# Mutating a nanobody against an Acinetobacter DUF1311 domain-containing protein

Target sequence: MTKLKNSLLSLCLIFVVETANAQNPVEPDLYSQCVDEIIQKQHLPSINNAVVEVCSEHARSLYEQQIVQLLDQIKTTGNPERYNKIMKSQRLWKQYVDQECQNAGDYIGSPMYGFCPMLEYQHRVEQLQEYIN

Starting nanobody, numbered sequentially along the chain: EVQLVESGGRLVRTGGSLRLSCAASGFTDDMFAMGWFRQAPGKEREVVAAIIIDSGYATHASFVKGRFTISRDNAKNTVYLQMNSLKPEDTAVYYCAAFTRSSDSRTEIDFYWGQGTQVTVSS

Predicted starting complex, target first:
Amino acid sequence: MTKLKNSLLSLCLIFVVETANAQNPVEPDLYSQCVDEIIQKQHLPSINNAVVEVCSEHARSLYEQQIVQLLDQIKTTGNPERYNKIMKSQRLWKQYVDQECQNAGDYIGSPMYGFCPMLEYQHRVEQLQEYIN
Amino acid sequence: EVQLVESGGRLVRTGGSLRLSCAASGFTDDMFAMGWFRQAPGKEREVVAAIIIDSGYATHASFVKGRFTISRDNAKNTVYLQMNSLKPEDTAVYYCAAFTRSSDSRTEIDFYWGQGTQVTVSS
Repeated sequence: MTKLKNSLLSLCLIFVVETANAQNPVEPDLYSQCVDEIIQKQHLPSINNAVVEVCSEHARSLYEQQIVQLLDQIKTTGNPERYNKIMKSQRLWKQYVDQECQNAGDYIGSPMYGFCPMLEYQHRVEQLQEYIN
Repeated sequence: EVQLVESGGRLVRTGGSLRLSCAASGFTDDMFAMGWFRQAPGKEREVVAAIIIDSGYATHASFVKGRFTISRDNAKNTVYLQMNSLKPEDTAVYYCAAFTRSSDSRTEIDFYWGQGTQVTVSS
């Protein structure tokens, strides 16, 4: 059995600067990192829908962990009323994402079942980060 | 240690069917997808199909869509590749693969595959 491990670390956020913003934390591009690991390390000729689905699920699950951590941080460092209101938006957001990404898969095509929620979860991480202070 | 054991490859005639199996063992956590690759003599490897463990969503490369179907037996941690309408150009070694999140890094993936099973499609 062969185990292949990606030793290529990722990108950096070096450019974050200034410019502007801390908008690109160290790992803003978990999906692309996964794609690069599969394509480059395994010497595959091109990306296809299977790679998109695998890497979308990988990134989505990591963004989900970040969402959980951010909500816990908001809970422990904010007042209870603010936390409760943010949790209301979290529940509405999840319902929206579930329905809209099902629509994207059904009406646009197969990679959207994974790709759509991955993008939405990434965006939600950014939204919740704005509530940390 | 993780293991992937493929079986089912053999010689079949053009137009025939074949079902490949892959049993996964030793994976304790963080396996989130499984799939099939193939490599023909003198060619680069290519992804044939993948299935996401939690959702069950399956995706196939366009060159096999409609002819090959990946599926998974949740109870046995086994994936299959049903291959129909086989053509001589499907002749290759077929490898099972598993995708896990790396224990070394929060964002890396580990990629495992087995020794392969030979599929030969005769004219």

Every structure and every shift in binding described here comes from computation, not measurement.

## Design 1: F99L/R106F

F99L/R106F is flagged for a predicted loss of affinity. In the starting nanobody, our first template, CDR3 residue F99 rests against target I38 and V54, while binder R106 only grazes target L62. The variant cannot be placed reliably on the target, so its contacts are unknown. Leucine may cover the hydrophobic patch less well than a ring, but either mutation could be responsible. Neither is kept.

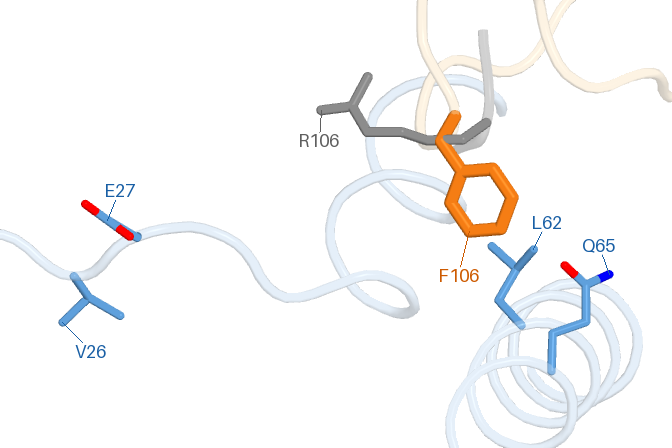
R106F near target L62 and Q65, with the old side chain gray, the new one orange and target residues blue. Here and below, any dashes link polar atoms that lie close in one sampled model; only those that persist from model to model count as bonds in the text.

## Design 2: T59Y/R101L

The T59Y/R101L change seems to hurt predicted binding. T59 in CDR2 sits against target N49, A50 and E53, and R101 in CDR3 hydrogen-bonds to target S61. No dependable model of the new complex emerges. Tyrosine may be too bulky for the threonine's site, and a leucine side chain cannot hydrogen-bond. The template stays as it is.

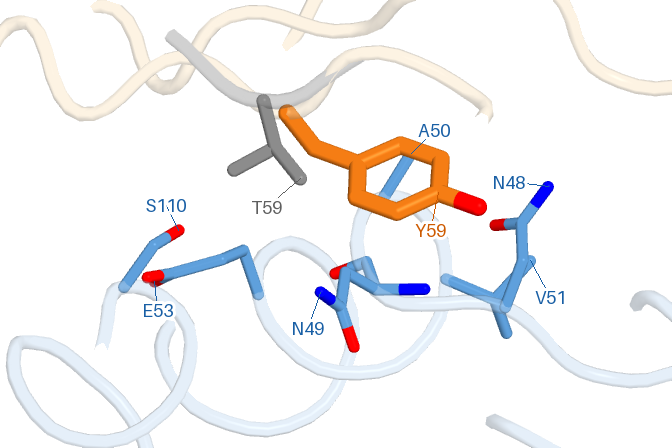
T59Y overlaid on the template's pose, beside target N49, A50 and E53.

## Design 3: R101N/I109Y/Y112K

After R101N/I109Y/Y112K, the computed affinity is lower. All lie in CDR3: R101 bonds to target S61, Y112 has no lasting contact, and I109 lies against target I38 and H58 while its backbone bonds to target E37. Tyrosine might crowd the isoleucine's site, but the variant's placement is too uncertain to tell. The set is dropped.

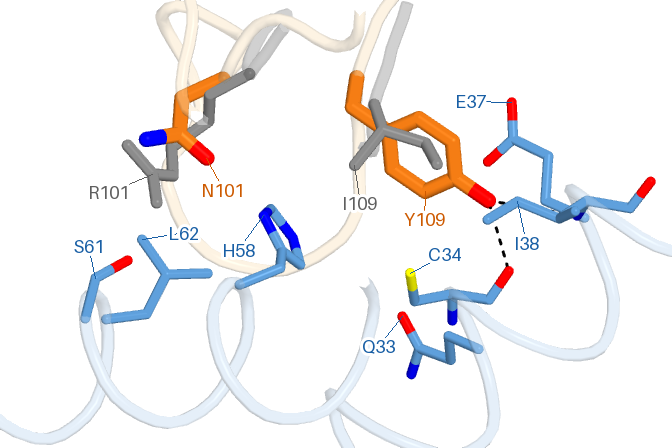
I109Y and R101N with target E37, I38, H58 and S61.

## Design 4: I53V/F99Y

For the I53V/F99Y variant, binding is predicted to improve. Binder position 53, in CDR2, has no stable target contact before or after. Binder Y99 keeps the ring's contacts with target I38 and V54, and now also touches and hydrogen-bonds to target Q42. Elsewhere, framework R45 gains a hydrogen bond to the backbone of target Q42, and the backbone of binder I109 bonds to target K41.

Tyrosine is the likelier contributor, since a ring tipped with a hydroxyl suits a hydrophobic patch with a polar edge. Both mutations enter the template.

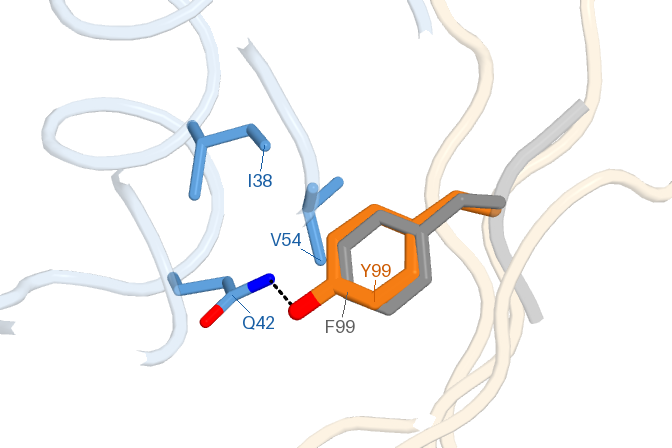
F99Y with target I38, Q42 and V54.

## Design 5: I52Y/R106Y/T107R

The I52Y/R106Y/T107R variant, set against the template, is predicted to be a much weaker binder. I52 in CDR2 leans on target E53 and E57. In CDR3, R106 hydrogen-bonds to target Q65, and T107 nestles against target L30 and L62 with its backbone bonded to target H58. Larger residues at binder positions 52 and 107 may not fit, though there is no trustworthy pose to confirm this. None is adopted.

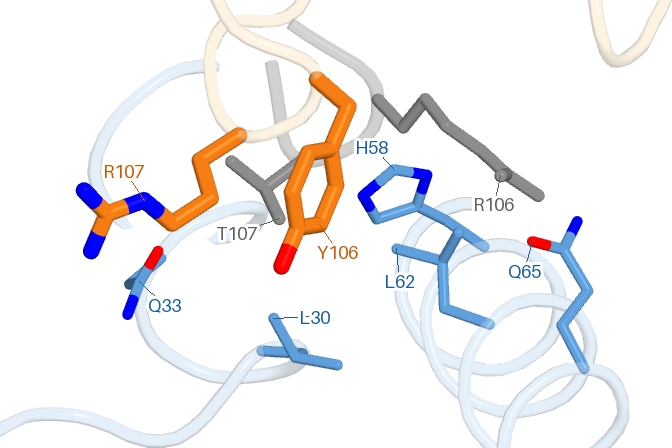
T107R and R106Y with target L30, H58, L62 and Q65.

## Design 6: Y57R/E108K

Here's the takeaway for Y57R/E108K: predicted binding improves. In CDR2, R57 preserves the tyrosine's contact with target Y113 and adds packing and a salt bridge with target E53. In CDR3, E108 holds a negative charge close to target E37, whereas the new lysine just brushes that residue.

Both mutations complement acidic target residues, so the gain may come from new attraction, relieved repulsion or both. The pair is carried forward.

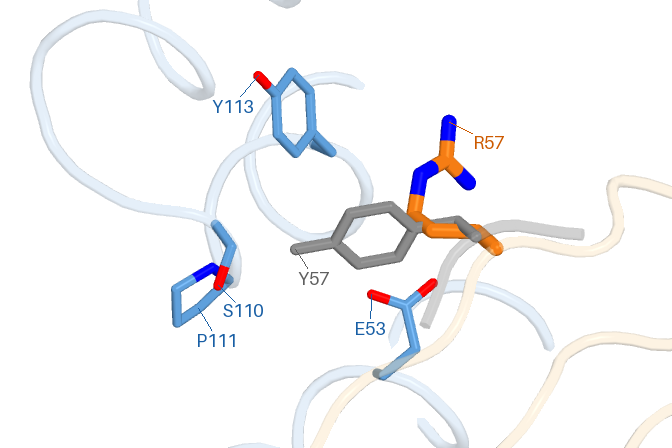
Y57R with target E53 and Y113.

## Design 7: A33M/K108Y

A33M/K108Y is flagged for a large predicted loss of affinity. A33 in CDR1 touches target V54, and binder K108 lightly contacts target E37. The variant finds no convincing binding position. Methionine may need more room than the alanine's site offers, while tyrosine removes a positive charge beside an acid. The template is unchanged.

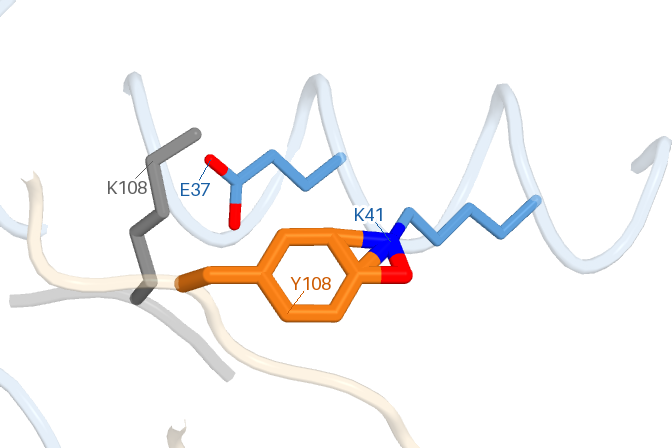
K108Y with target E37 and K41.

## Design 8: R106P/T107S

The R106P/T107S change seems to do little to predicted binding. Binder R106 skims target H58, L62 and Q65, and proline still skims H58 and L62. Binder S107 loses the threonine's packing against target L30 but retains the backbone hydrogen bond to target H58. This suggests that neither the arginine nor the threonine's methyl group is essential. With no gain, the template stands.

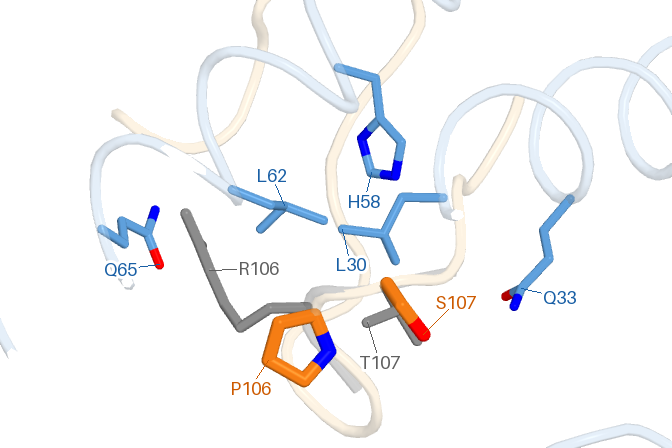
T107S and R106P with target L30, H58, L62 and Q65.

## Design 9: F32Q/I109S

After F32Q/I109S, the modelled affinity is far lower. F32 in CDR1 covers target V54 and H58, while binder I109 meets target C34 and H58 and bonds through its backbone to target K41. Making both side chains polar plausibly strips away the hydrophobic packing around target H58, although the new complex cannot be modelled with confidence. Both are discarded.

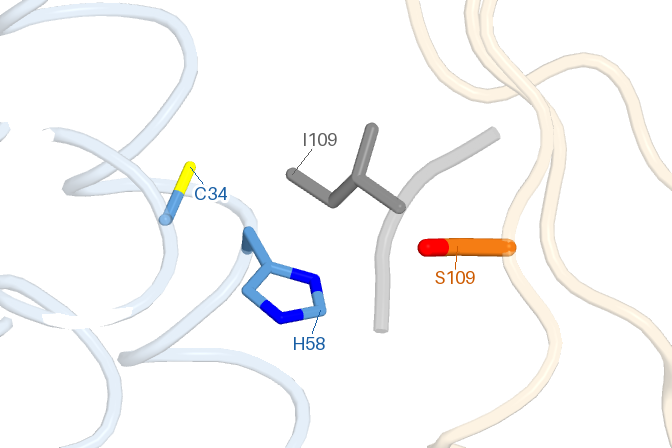
I109S overlaid on the template's pose, beside target C34 and H58.

## Design 10: F32L/Y99F

For the F32L/Y99F variant, binding is expected to deteriorate. Binder L32 still reaches target H58 but exchanges target V54 for E57, a poorer partner for a hydrophobic group. Binder F99 stays on target I38 and V54 without the hydrogen bond to Q42, and binder T59 loses its bond to target E53.

New contacts, including a hydrogen bond from framework W113 to target Q42, apparently do not compensate. The template keeps F32 and Y99.

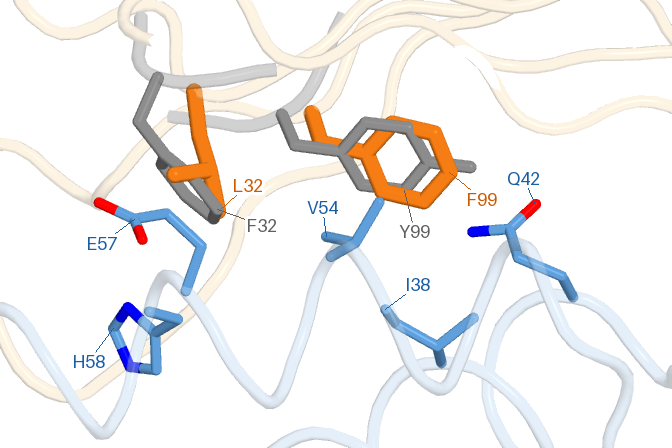
F32L and Y99F with target I38, Q42, V54, E57 and H58.

## Design 11: F32L/F111K

The F32L/F111K variant, compared with the template, is a far weaker binder in the predictions. It replaces the rings that meet target V54 and H58 (binder F32) and target Q42 (F111, in CDR3), and it yields no reliable pose. The drop exceeds that of design 10, which shares F32L, hinting that lysine is a poor fit at 111. Neither mutation is retained.

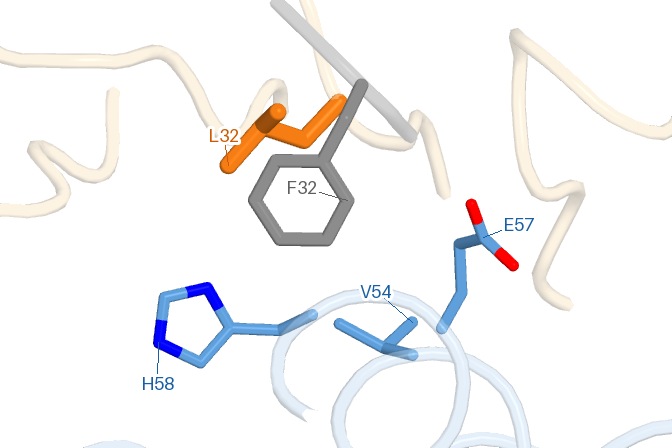
F32L overlaid on the template's pose, beside target V54, E57 and H58.

## Design 12: R101P/R106P/I109V

The takeaway for R101P/R106P/I109V is that computed binding improves. Binder P101 gives up the arginine's contacts with target H58 and S61, and binder P106 remains at the fringe. Binder V109 holds the isoleucine's contacts with target C34 and H58, and its backbone now bonds to target E37 as well as K41. Alongside it, binder K108 settles against target E37, and binder D110 forms a salt bridge with target K41.

The prolines may stiffen CDR3 while the smaller valine lets it sit closer, but their contributions cannot be separated. All three join the template.

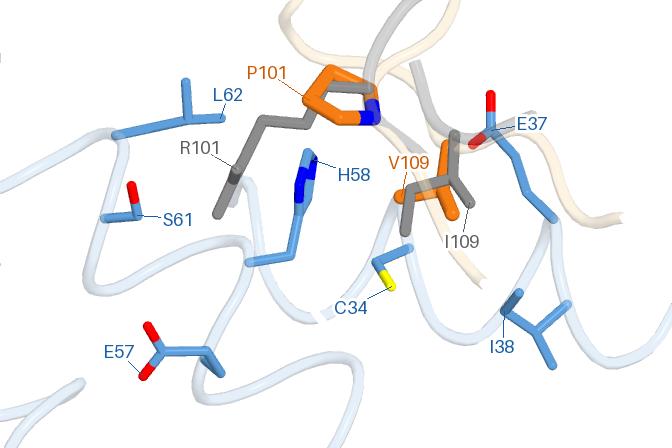
I109V and R101P with target C34, E37, H58 and S61.

## Design 13: S105D/F111V

S105D/F111V is flagged for a large predicted gain in affinity. CDR3 position 105 makes no persistent target contact as serine or aspartate. Binder F111 lies against target K41 and Q42; valine touches only Q42, and framework W113 now packs against both.

Trimming the ring may make room for the tryptophan, although an indirect effect of the aspartate is also possible. This design becomes the template.

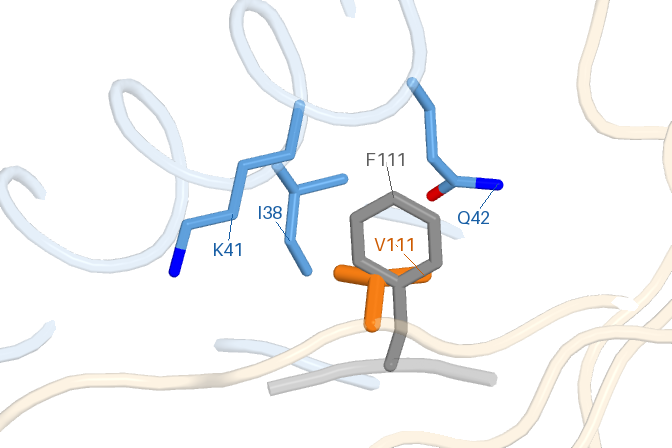
F111V with target I38, K41 and Q42.

## Design 14: Y99F/P106R

The Y99F/P106R change appears to hurt modelled binding. Binder position 106 grazes target H58 and L62 either way. Binder F99 keeps target I38 and V54 but loses both packing and hydrogen bonding with Q42. Among other shifts, framework R45 releases the backbone of target Q42, while framework W113 gains a hydrogen bond to that residue. As in design 10, the missing hydroxyl is a likely cause. The pair is set aside.

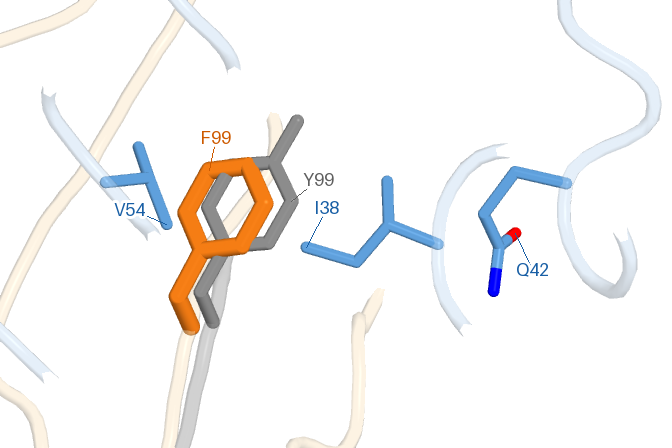
Y99F with target I38, Q42 and V54.

## Design 15: T59L/Y99W

After T59L/Y99W, the predicted affinity is much lower. The variant has no well-defined pose, so only the old contacts offer clues. Leucine brings a larger, nonpolar group to the site beside target N49, A50 and E53. Tryptophan lacks the hydroxyl and may overfill the space by target I38, Q42 and V54. The template retains T59 and Y99.

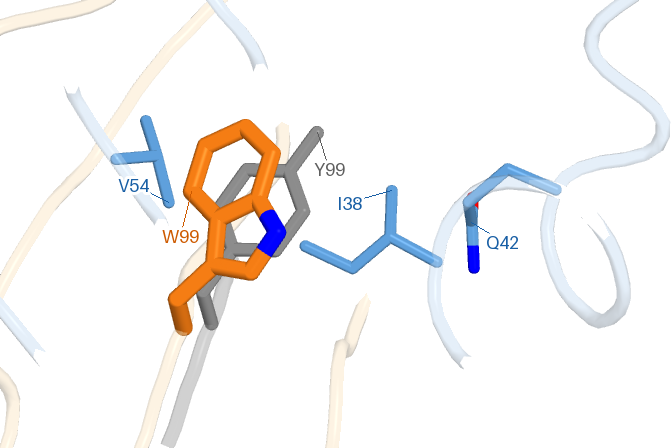
Y99W with target I38, Q42 and V54.

## Design 16: I52V/P106R

For the I52V/P106R variant, predicted binding stays about the same. Binder V52 meets target E53 and E57 as isoleucine does, and binder position 106 remains peripheral. Changes elsewhere may cancel out: binder T59 gains a hydrogen bond to target E53, for example, while binder T107 leaves target L62. That P106R is tolerated here further implicates Y99F in design 14. Neither mutation is taken up.

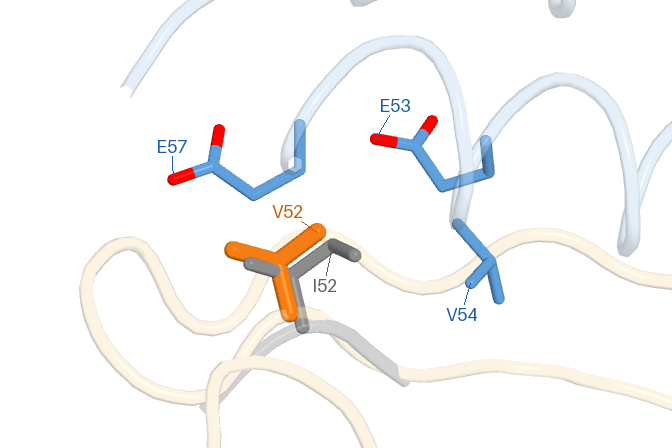
I52V with target E53, V54 and E57.

## The best design

Design 13 is the best overall and is predicted to bind far more strongly than the starting nanobody. It carries I53V/Y57R/F99Y/R101P/S105D/R106P/E108K/I109V/F111V.

Final sequence: EVQLVESGGRLVRTGGSLRLSCAASGFTDDMFAMGWFRQAPGKEREVVAAIIVDSGRATHASFVKGRFTISRDNAKNTVYLQMNSLKPEDTAVYYCAAYTPSSDDPTKVDVYWGQGTQVTVSS

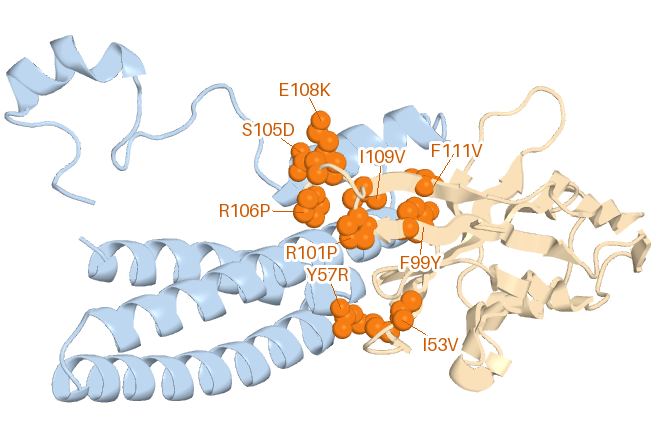
The final complex, with the target pale blue, the binder pale orange and side chains that differ from the start as orange spheres.

## What this target wants from a binder

Because the mutations come in groups, preferences at single positions are inferences. The best supported is tyrosine at binder position 99, which covers target I38 and V54 and hydrogen-bonds to Q42. The predictions also favor keeping binder F32 and the small A33 against target V54, and the compact binder T59 beside target N49, A50 and E53.

Near the target's acids they favor positive charge, with binder R57 facing target E53 and binder K108 beside target E37. In CDR3 they favor valines at 109 and 111, in a loop that bonds through its backbone to target E37, K41 and H58 and lets binder D110 and W113 reach target K41. Prolines are accommodated at binder positions 101 and 106, as are threonine or serine at 107 and isoleucine or valine at 52.

The predictions argue against added bulk at binder positions 33, 52, 59, 107 and 109, against replacing F32 or Y99, and against serine at 109 or lysine at 111.